Mutating a minibinder against Bacillus Exosporium protein C

The target was Exosporium protein C from Bacillus, with this sequence: MGTAGPTGPTGPASPQTAIFFNNLFGSTSVYNPPTIPLNTEVTVVSVPNVSVTSGQNIKVDYALAIEAVNTANSNIIVEIRLYRGGTLVQTRIFNRSLAAAGTQRFPLASTIVDTVPATATVEYSVRVVVTTASNVTSAAAFNRDLNLIRFP

The starting binder was: HHEEEEEESEEEEQYQRRQQRNQQAQDFFNRKLRELERRGGIPPNLEQDIQDFIYNMGLTPQEQQEMQQIMEQMKRMLEQALEIMQQHHQ

The two are predicted to dock like this:
């Protein structure tokens, strides 16, 4: 629950403004058949232990790059999913078609204000799902940032 | 199997060290956020305090580069937090 000191019956925590974050340099594979086939949800960064109070607003920012290795006339469709614990709170869809073969890295970022429905300690996570891969050999998520500002 | 097990153990150890450093940085910036709230503005010694924090972590060159990027991001978050507080007249 919150960071209230040792007291009798626990009242609602009055959490102050706080910053939570995680950053993972390098990469995490998100598509690499047969090991990671299409429609496989991969957590690419998470921020654990976020104490929240019902009705509280959390500003959530994430950034990452998706790198795809493709052959000619490729298409990739990727969902970037933001979770509060086990609850999906945002989906962004990335769709890219390329005529030329190569390795391409695409930067992605999103901002949302998440209004928390219940007092809890939760994990926020960004998860990636490749839902379409035509002429795509593999894909990975690079340089993942997940940043939170909790409002009082 | 032995080499695979060692490689996985080293990756897990690096991940845990990185998470510990990120937690330390988070704690540092939340202390700076408290100072920002008390003063009504960016702490005057913030940059020096950041550099002292990084120095005292004893980082490798690669880890220092990563931490500098994290610190730049956290400074932007402090600025955003200040703007939010001012818009709500705290």
């Amino acid at each position: 629950m919150g960071t209230a000191g040792p007291t009798g019956p626990t009242g609602p925590a009055s959490p102050q403004t706080a910053i939570f974050f995680n950053n993972l340099f390098g990469s995490t594979s998100v598509y690499n058949p047969p090991t990671i086939p299409l429609n496989t949800e991969v957590t690419v960064v998470s921020v654990p232990n976020v104490s929240v109070t019902s009705g509280q607003n959390i500003k959530v920012d994430y950034a990452l790059a998706i790198e795809a290795v493709n052959t000619a006339n490729s298409n990739i469709i990727v969902e970037i999913r933001l979770y509060r614990g086990g609850t999906l709170v945002q989906t962004r869809i990335f769709n890219r078609s390329l005529a030329a073969a190569g390795t391409q890295r695409f930067p992605l970022a999103s901002t949302i204000v998440d209004t928390v429905p219940a007092t809890a300690t939760v994990e926020y996570s960004v998860r990636v799902v490749v839902t379409t891969a035509s002429n795509v050999t593999s894909a990975a998520a690079f340089n993942r940032d997940l940043n939170l500002i909790r409002f009082p | 199997h032995h080499e695979e097990e060692e490689e996985e153990s080293e990756e897990e150890e690096q991940y845990q060290r990185r998470q510990q450093r990120n937690q330390q940085a988070q704690d540092f910036f939340n202390r700076k956020l408290r100072e920002l709230e008390r003063r009504g503005g960016i702490p005057p010694n913030l940059e020096q305090d950041i550099q002292d924090f990084i120095y005292n972590m004893g980082l490798t060159p690669q880890e220092q580069q990563e931490m500098q990027q994290i610190m730049e991001q956290m400074k932007r978050m402090l600025e955003q937090a200040l703007e939010i507080m001012q818009q709500h007249h705290q």

Every structure and binding outcome described here was predicted by a computer model, not measured.

We begin with E66D/I70V, in the binder's third helix. E66 rested against the target's F25, and I70 against its F21, N23 and F25. The variant scored about level with the start, which remained the running best. D66 still reached F25, while V70 kept only F21, so a little trimming seemed tolerable here.

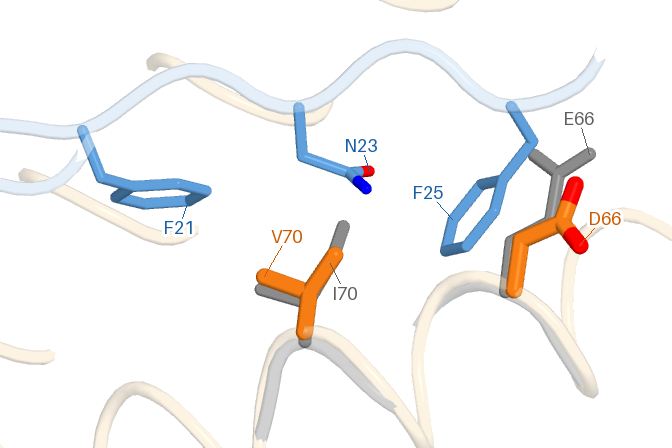
E66D/I70V beside target F21, N23 and F25, with old side chains in gray, new ones in orange and target residues in blue. Only one of the repeated predictions is pictured each time, with dashes for its possible hydrogen bonds; some don't hold up in repeat predictions, and the text doesn't count them.

Round two tried Q26N/R34Q/I84M. In the first helix, Q26 lay across target I19, F20 and F21, hydrogen bonding to the F21 backbone, and R34 bonded to target Q16 and the T17 backbone. In the third, I84 touched target F151. This combination was expected to be a weaker binder than the start. N26 made backbone bonds but packed only against F21, M84 kept F151, and Q34 lost its hold. Shorter reach at 26 or 34 may have been the cost.

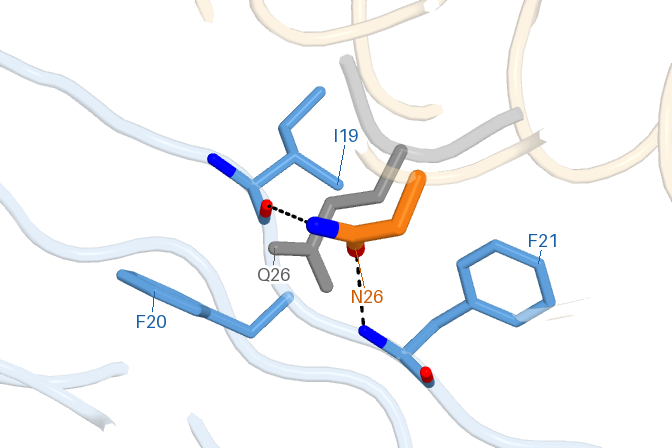
Q26N with target I19, F20 and F21.

Next came Q26F/R34T/L78M, changing the same two hydrogen bonding residues along with L78, which leaned on target I19. It scored far below the start, and the model could not place the binder with confidence. Phenylalanine cannot make glutamine's side chain hydrogen bonds and threonine lacks arginine's reach, but neither can be blamed individually.

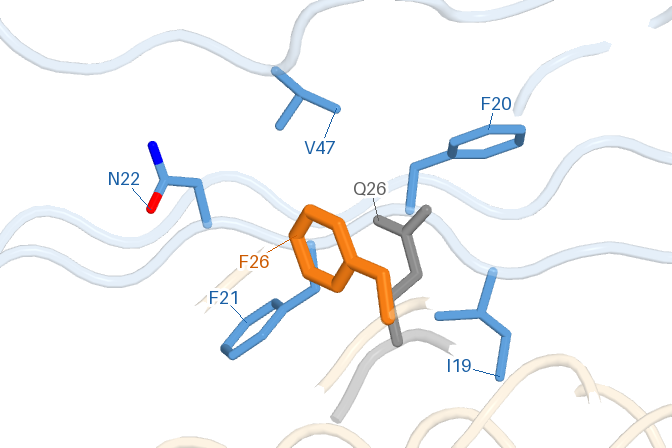
Q26F with target I19, F20, F21, N22 and V47.

In round four, E37K/Q69A, the binder's E37 had only grazed target Q16 and T17, and Q69 had sat against target F25. A much weaker binder was predicted, again without a reliable placement. Either the charge reversal or the loss of cover over F25 could have mattered.

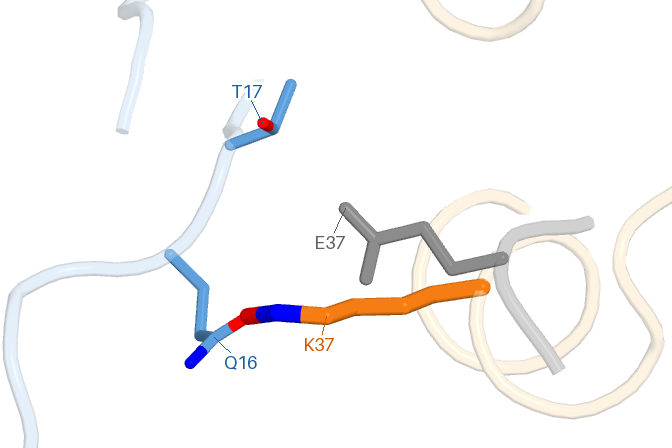
E37K with target Q16 and T17.

Round five made one mutation, R18Q, at a first helix position with no persistent target contact. It scored far above the start and became the running best. Q18 nestled against target L24 and hydrogen bonded to the F25 backbone, while at the other end of the interface the binder's H88 met target P152. A shorter, neutral amide probably suited this spot, where a backbone partner lies beside hydrophobic side chains.

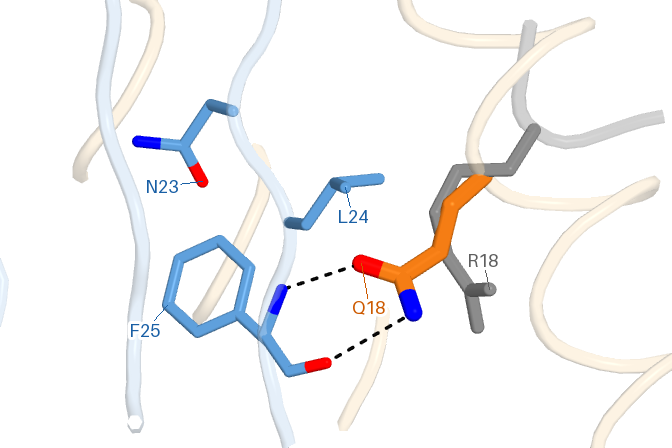
R18Q with target N23, L24 and F25.

On that new background came R34L/E66A/Q80L. R34 had bonded to the target's T17 backbone, E66 had touched its F25, and Q80 had bonded to its K59 while lying against I149. The result fell far below the running best. L34 only brushed Q16, A66 lost contact, and L80 touched K59 with no means of hydrogen bonding. The binder's Q69 and I70 also came off F25. Removing polar bonds and uncovering that ring may both have hurt.

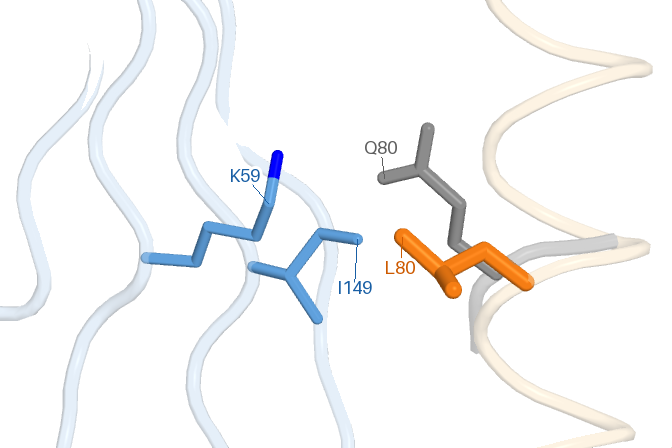
Q80L with target K59 and I149.

Round seven, Q18K/R34Q, altered the binder's links to target L24 and the F25 backbone at one end of the first helix, and to the T17 backbone at the other. It was expected to bind much more weakly. K18 scarcely reached F25, Q34 held nothing, and binder H88 left target P152. The helix had apparently lost an anchor at each end.

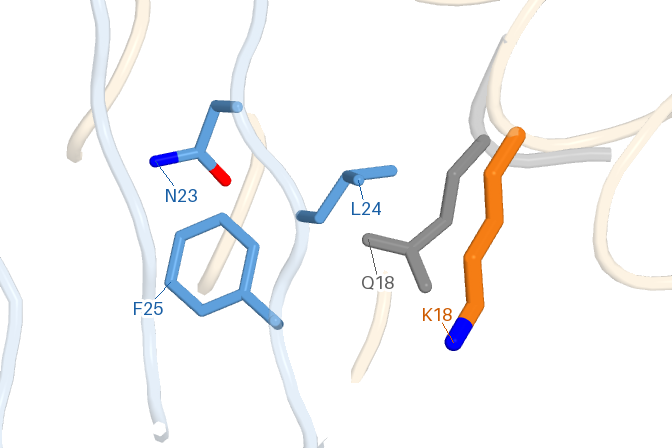
Q18K with target N23, L24 and F25.

Then we had R21W/N22F. The binder's R21 skimmed target F25, while its N22 touched target F21 and hydrogen bonded to the target's own N22 and the N23 backbone. The pair scored well below the running best. W21 found no lasting partner, and F22 made only glancing contacts. The rings seem to have cost hydrogen bonds without supplying packing in return.

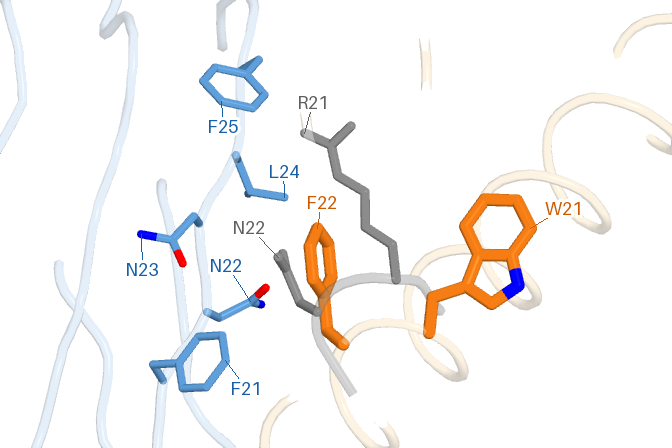
R21W/N22F with target F21, N22, N23, L24 and F25.

Round nine was Q18R/R34Q/I84M, replacing the residues that met target L24 and F25, the T17 backbone, and F151, respectively. The prediction was for a far weaker binder. M84 kept F151, but R18 was disengaged and Q34 barely reached Q16. A new bond from binder E37 to target T17 did not rescue the design. Since position 18 had returned to arginine, undoing the earlier gain probably explains much of the drop.

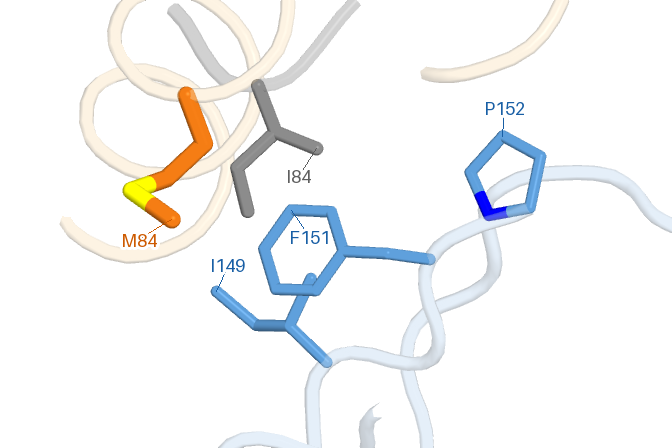
I84M with target I149, F151 and P152.

With Q18V/N22A/M77F, two of the binder's backbone bonding amides changed together with M77, which spread over target strand residues I19, N147, L148 and I149. This scored far below the running best and gave no trustworthy complex. Valine and alanine cannot replace those bonds, and a rigid ring may fit less well than flexible methionine, though the effects were not separated.

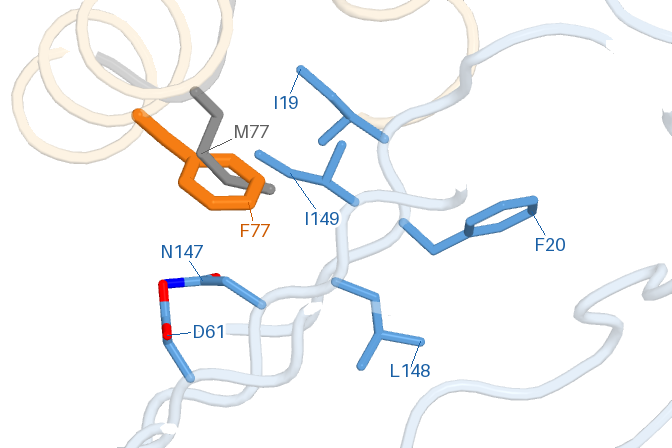
M77F with target I19, F20, D61, N147, L148 and I149.

Round eleven took I70V by itself, where isoleucine touched target F21, N23 and F25. Predicted binding was essentially unchanged, and the running best kept its place. This time valine reached all the same partners, suggesting that isoleucine's extra carbon was dispensable.

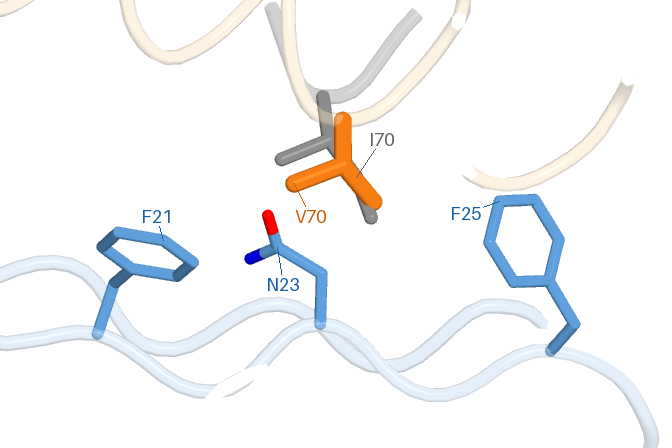
I70V with target F21, N23 and F25.

The following round combined E37D/L78F/Q80G. E37 had no regular partner, L78 lay against target I19, and Q80 engaged target K59 and I149. It scored far lower than the running best. D37 stayed unengaged, F78 hardly touched I19, and G80 lost both partners. Glycine also tends to destabilize helices, which could have compounded the lost contacts.

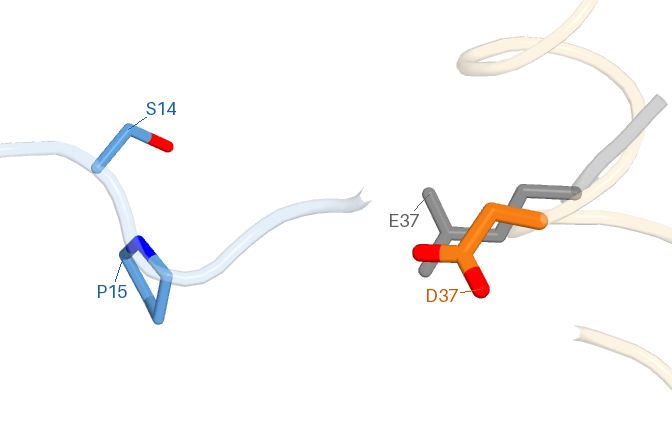
E37D with target S14 and P15.

Round thirteen brought N22W/R34Y, replacing the asparagine that engaged target F21, N22 and N23 and the arginine bonded to the T17 backbone. It scored roughly even with the running best and was not carried forward. W22 packed against F21 and F25 and still bonded to the N23 backbone, something tryptophan's ring NH allows and a phenylalanine side chain cannot do. Y34 only grazed Q16, and binder Q18 lost its contacts, but binder E37 gained a bond to T17. Gains and losses may have cancelled.

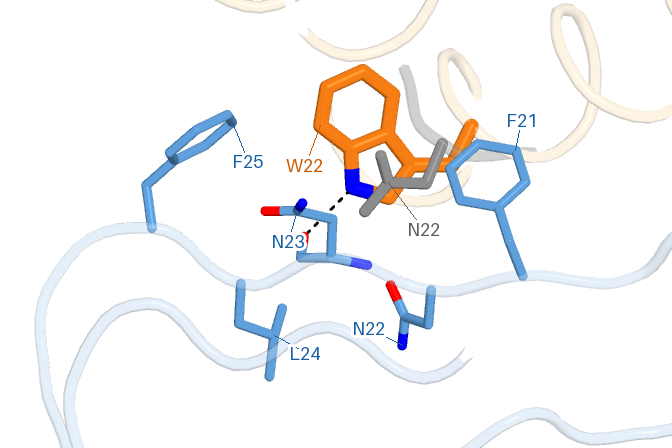
N22W with target F21, N22, N23, L24 and F25.

In Q14V/E66D, the binder's Q14 had no stable contact and E66 touched target F25. The expected binding was much weaker. V14 remained unengaged and D66 kept F25, although binder Q69 lost F25 and H88 lost P152. These contacts do not readily explain so large a fall, particularly as E66D had been tolerated in round one.

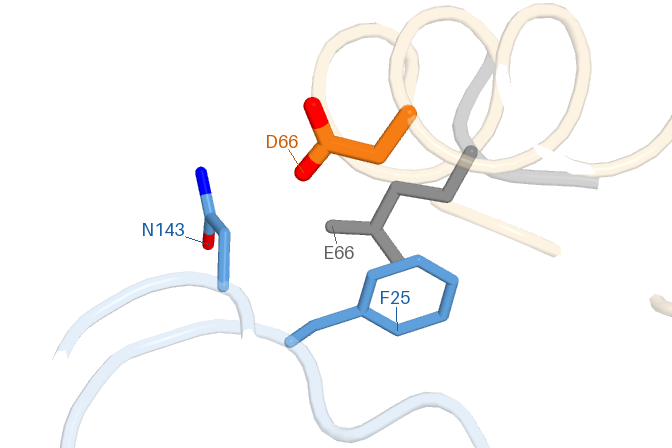
E66D with target F25 and N143.

Round fifteen changed only the histidine resting on target P152, with H88Q. It scored below the running best. Q88 merely brushed F151 and P152, so in this setting the flat ring probably made better contact with the proline.

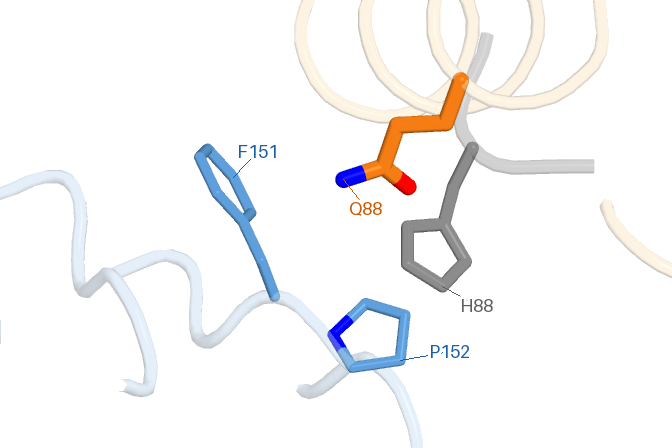
H88Q with target F151 and P152.

R34P was also made alone, removing the arginine bonded to the target's T17 backbone. It was expected to be a weaker binder. P34 made no sustained contact, and binder H88 slipped off target P152. Proline strains helices as well, so the loss need not reflect the missing bond alone.

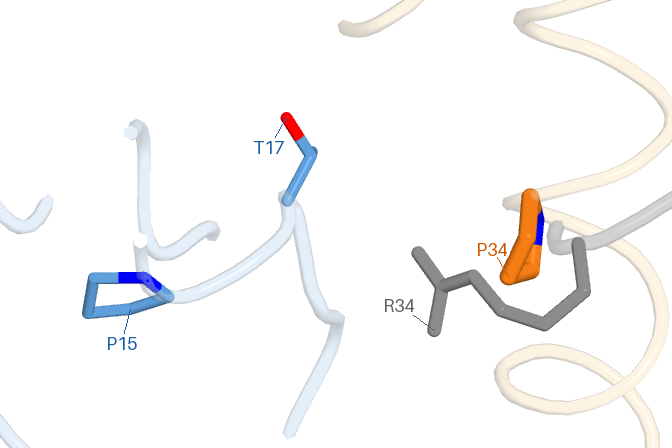
R34P with target P15 and T17.

Round seventeen tried Q80E/M85I in the third helix. Q80 had bonded to target K59 and touched I149, while M85 lay against target T17. The pair scored above the running best and took over from it. E80 formed a salt bridge with K59 and kept I149, despite sitting near the target's negative D61, and I85 still touched T17. Charge pairing is the likelier explanation, though neither mutation was tested alone.

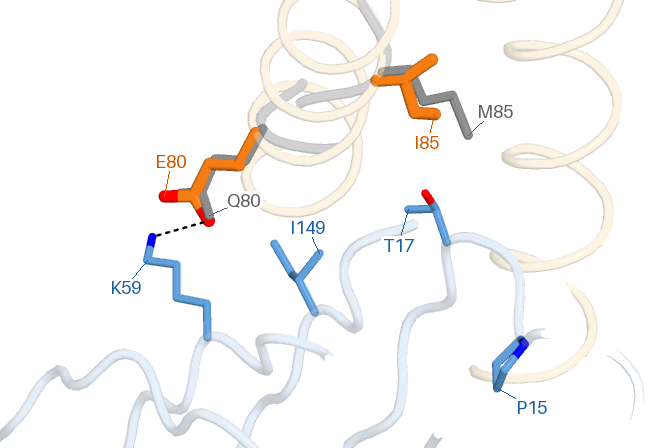
Q80E/M85I with target P15, T17, K59 and I149.

From there came Q23R/M74A/H88Q. The binder's Q23 had no consistent partner, M74 touched target F21, and H88 touched target P152. This was expected to be a stronger binder and became the running best. R23 stayed unengaged, A74 still met F21, and Q88 now packed against P152. Binder F29 gained target I19, binder N22 shifted its packing from target F21 to N22 and N23, and E80 no longer sat close to D61. The smaller alanine may have let the helices settle differently, but no single mutation can be credited, and H88Q alone had scored lower.

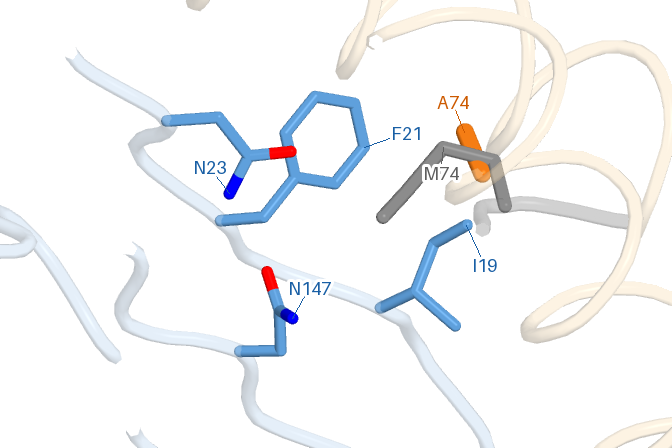
M74A with target I19, F21, N23 and N147.

That design was the best overall. It carried R18Q/Q23R/M74A/Q80E/M85I/H88Q, scored far above the start, and had a confidently predicted interface.

Its sequence was: HHEEEEEESEEEEQYQRQQQRNRQAQDFFNRKLRELERRGGIPPNLEQDIQDFIYNMGLTPQEQQEMQQIMEQAKRMLEEALEIIQQQHQ

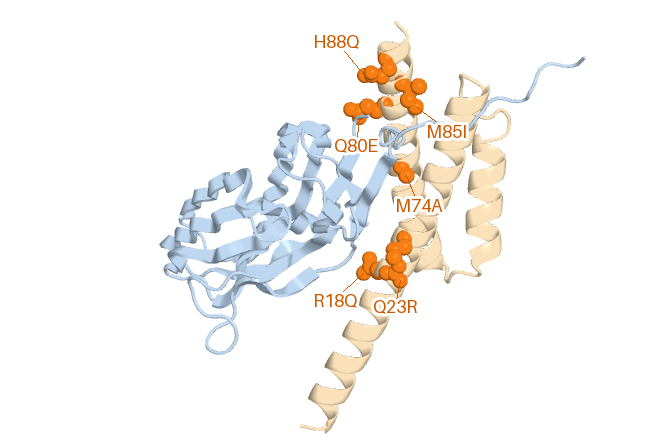
The final complex, with the target in pale blue, the binder in pale orange and side chains that differ from the start as orange spheres.

So what did this target want? Along the binder's first helix, the predictions favored side chains able to hydrogen bond to the target's backbone: Q18 to F25, N22 to N23, Q26 to F21, N30 to I19 and R34 to T17. Glutamine at 18 was the clearest gain from a single mutation, while tryptophan at 22 was tolerated alongside tyrosine at 34.

Around those bonds, the predictions favored hydrophobic cover for target I19 and F21, supplied by binder F29, I70, A74 and M77, with valine acceptable at 70. Binder E66 and Q69 flanked target F25, a negative E80 paired with target K59, and I84 and Q88 covered target F151 and P152, with the preference at 88 depending on the other mutations.

The predictions argued against arginine at 18 and proline at 34. Less certainly, because these came in combinations, they disfavored lysine or valine at 18, phenylalanine at 22, 26, 77 or 78, alanine at 66 or 69, and leucine or glycine at 80.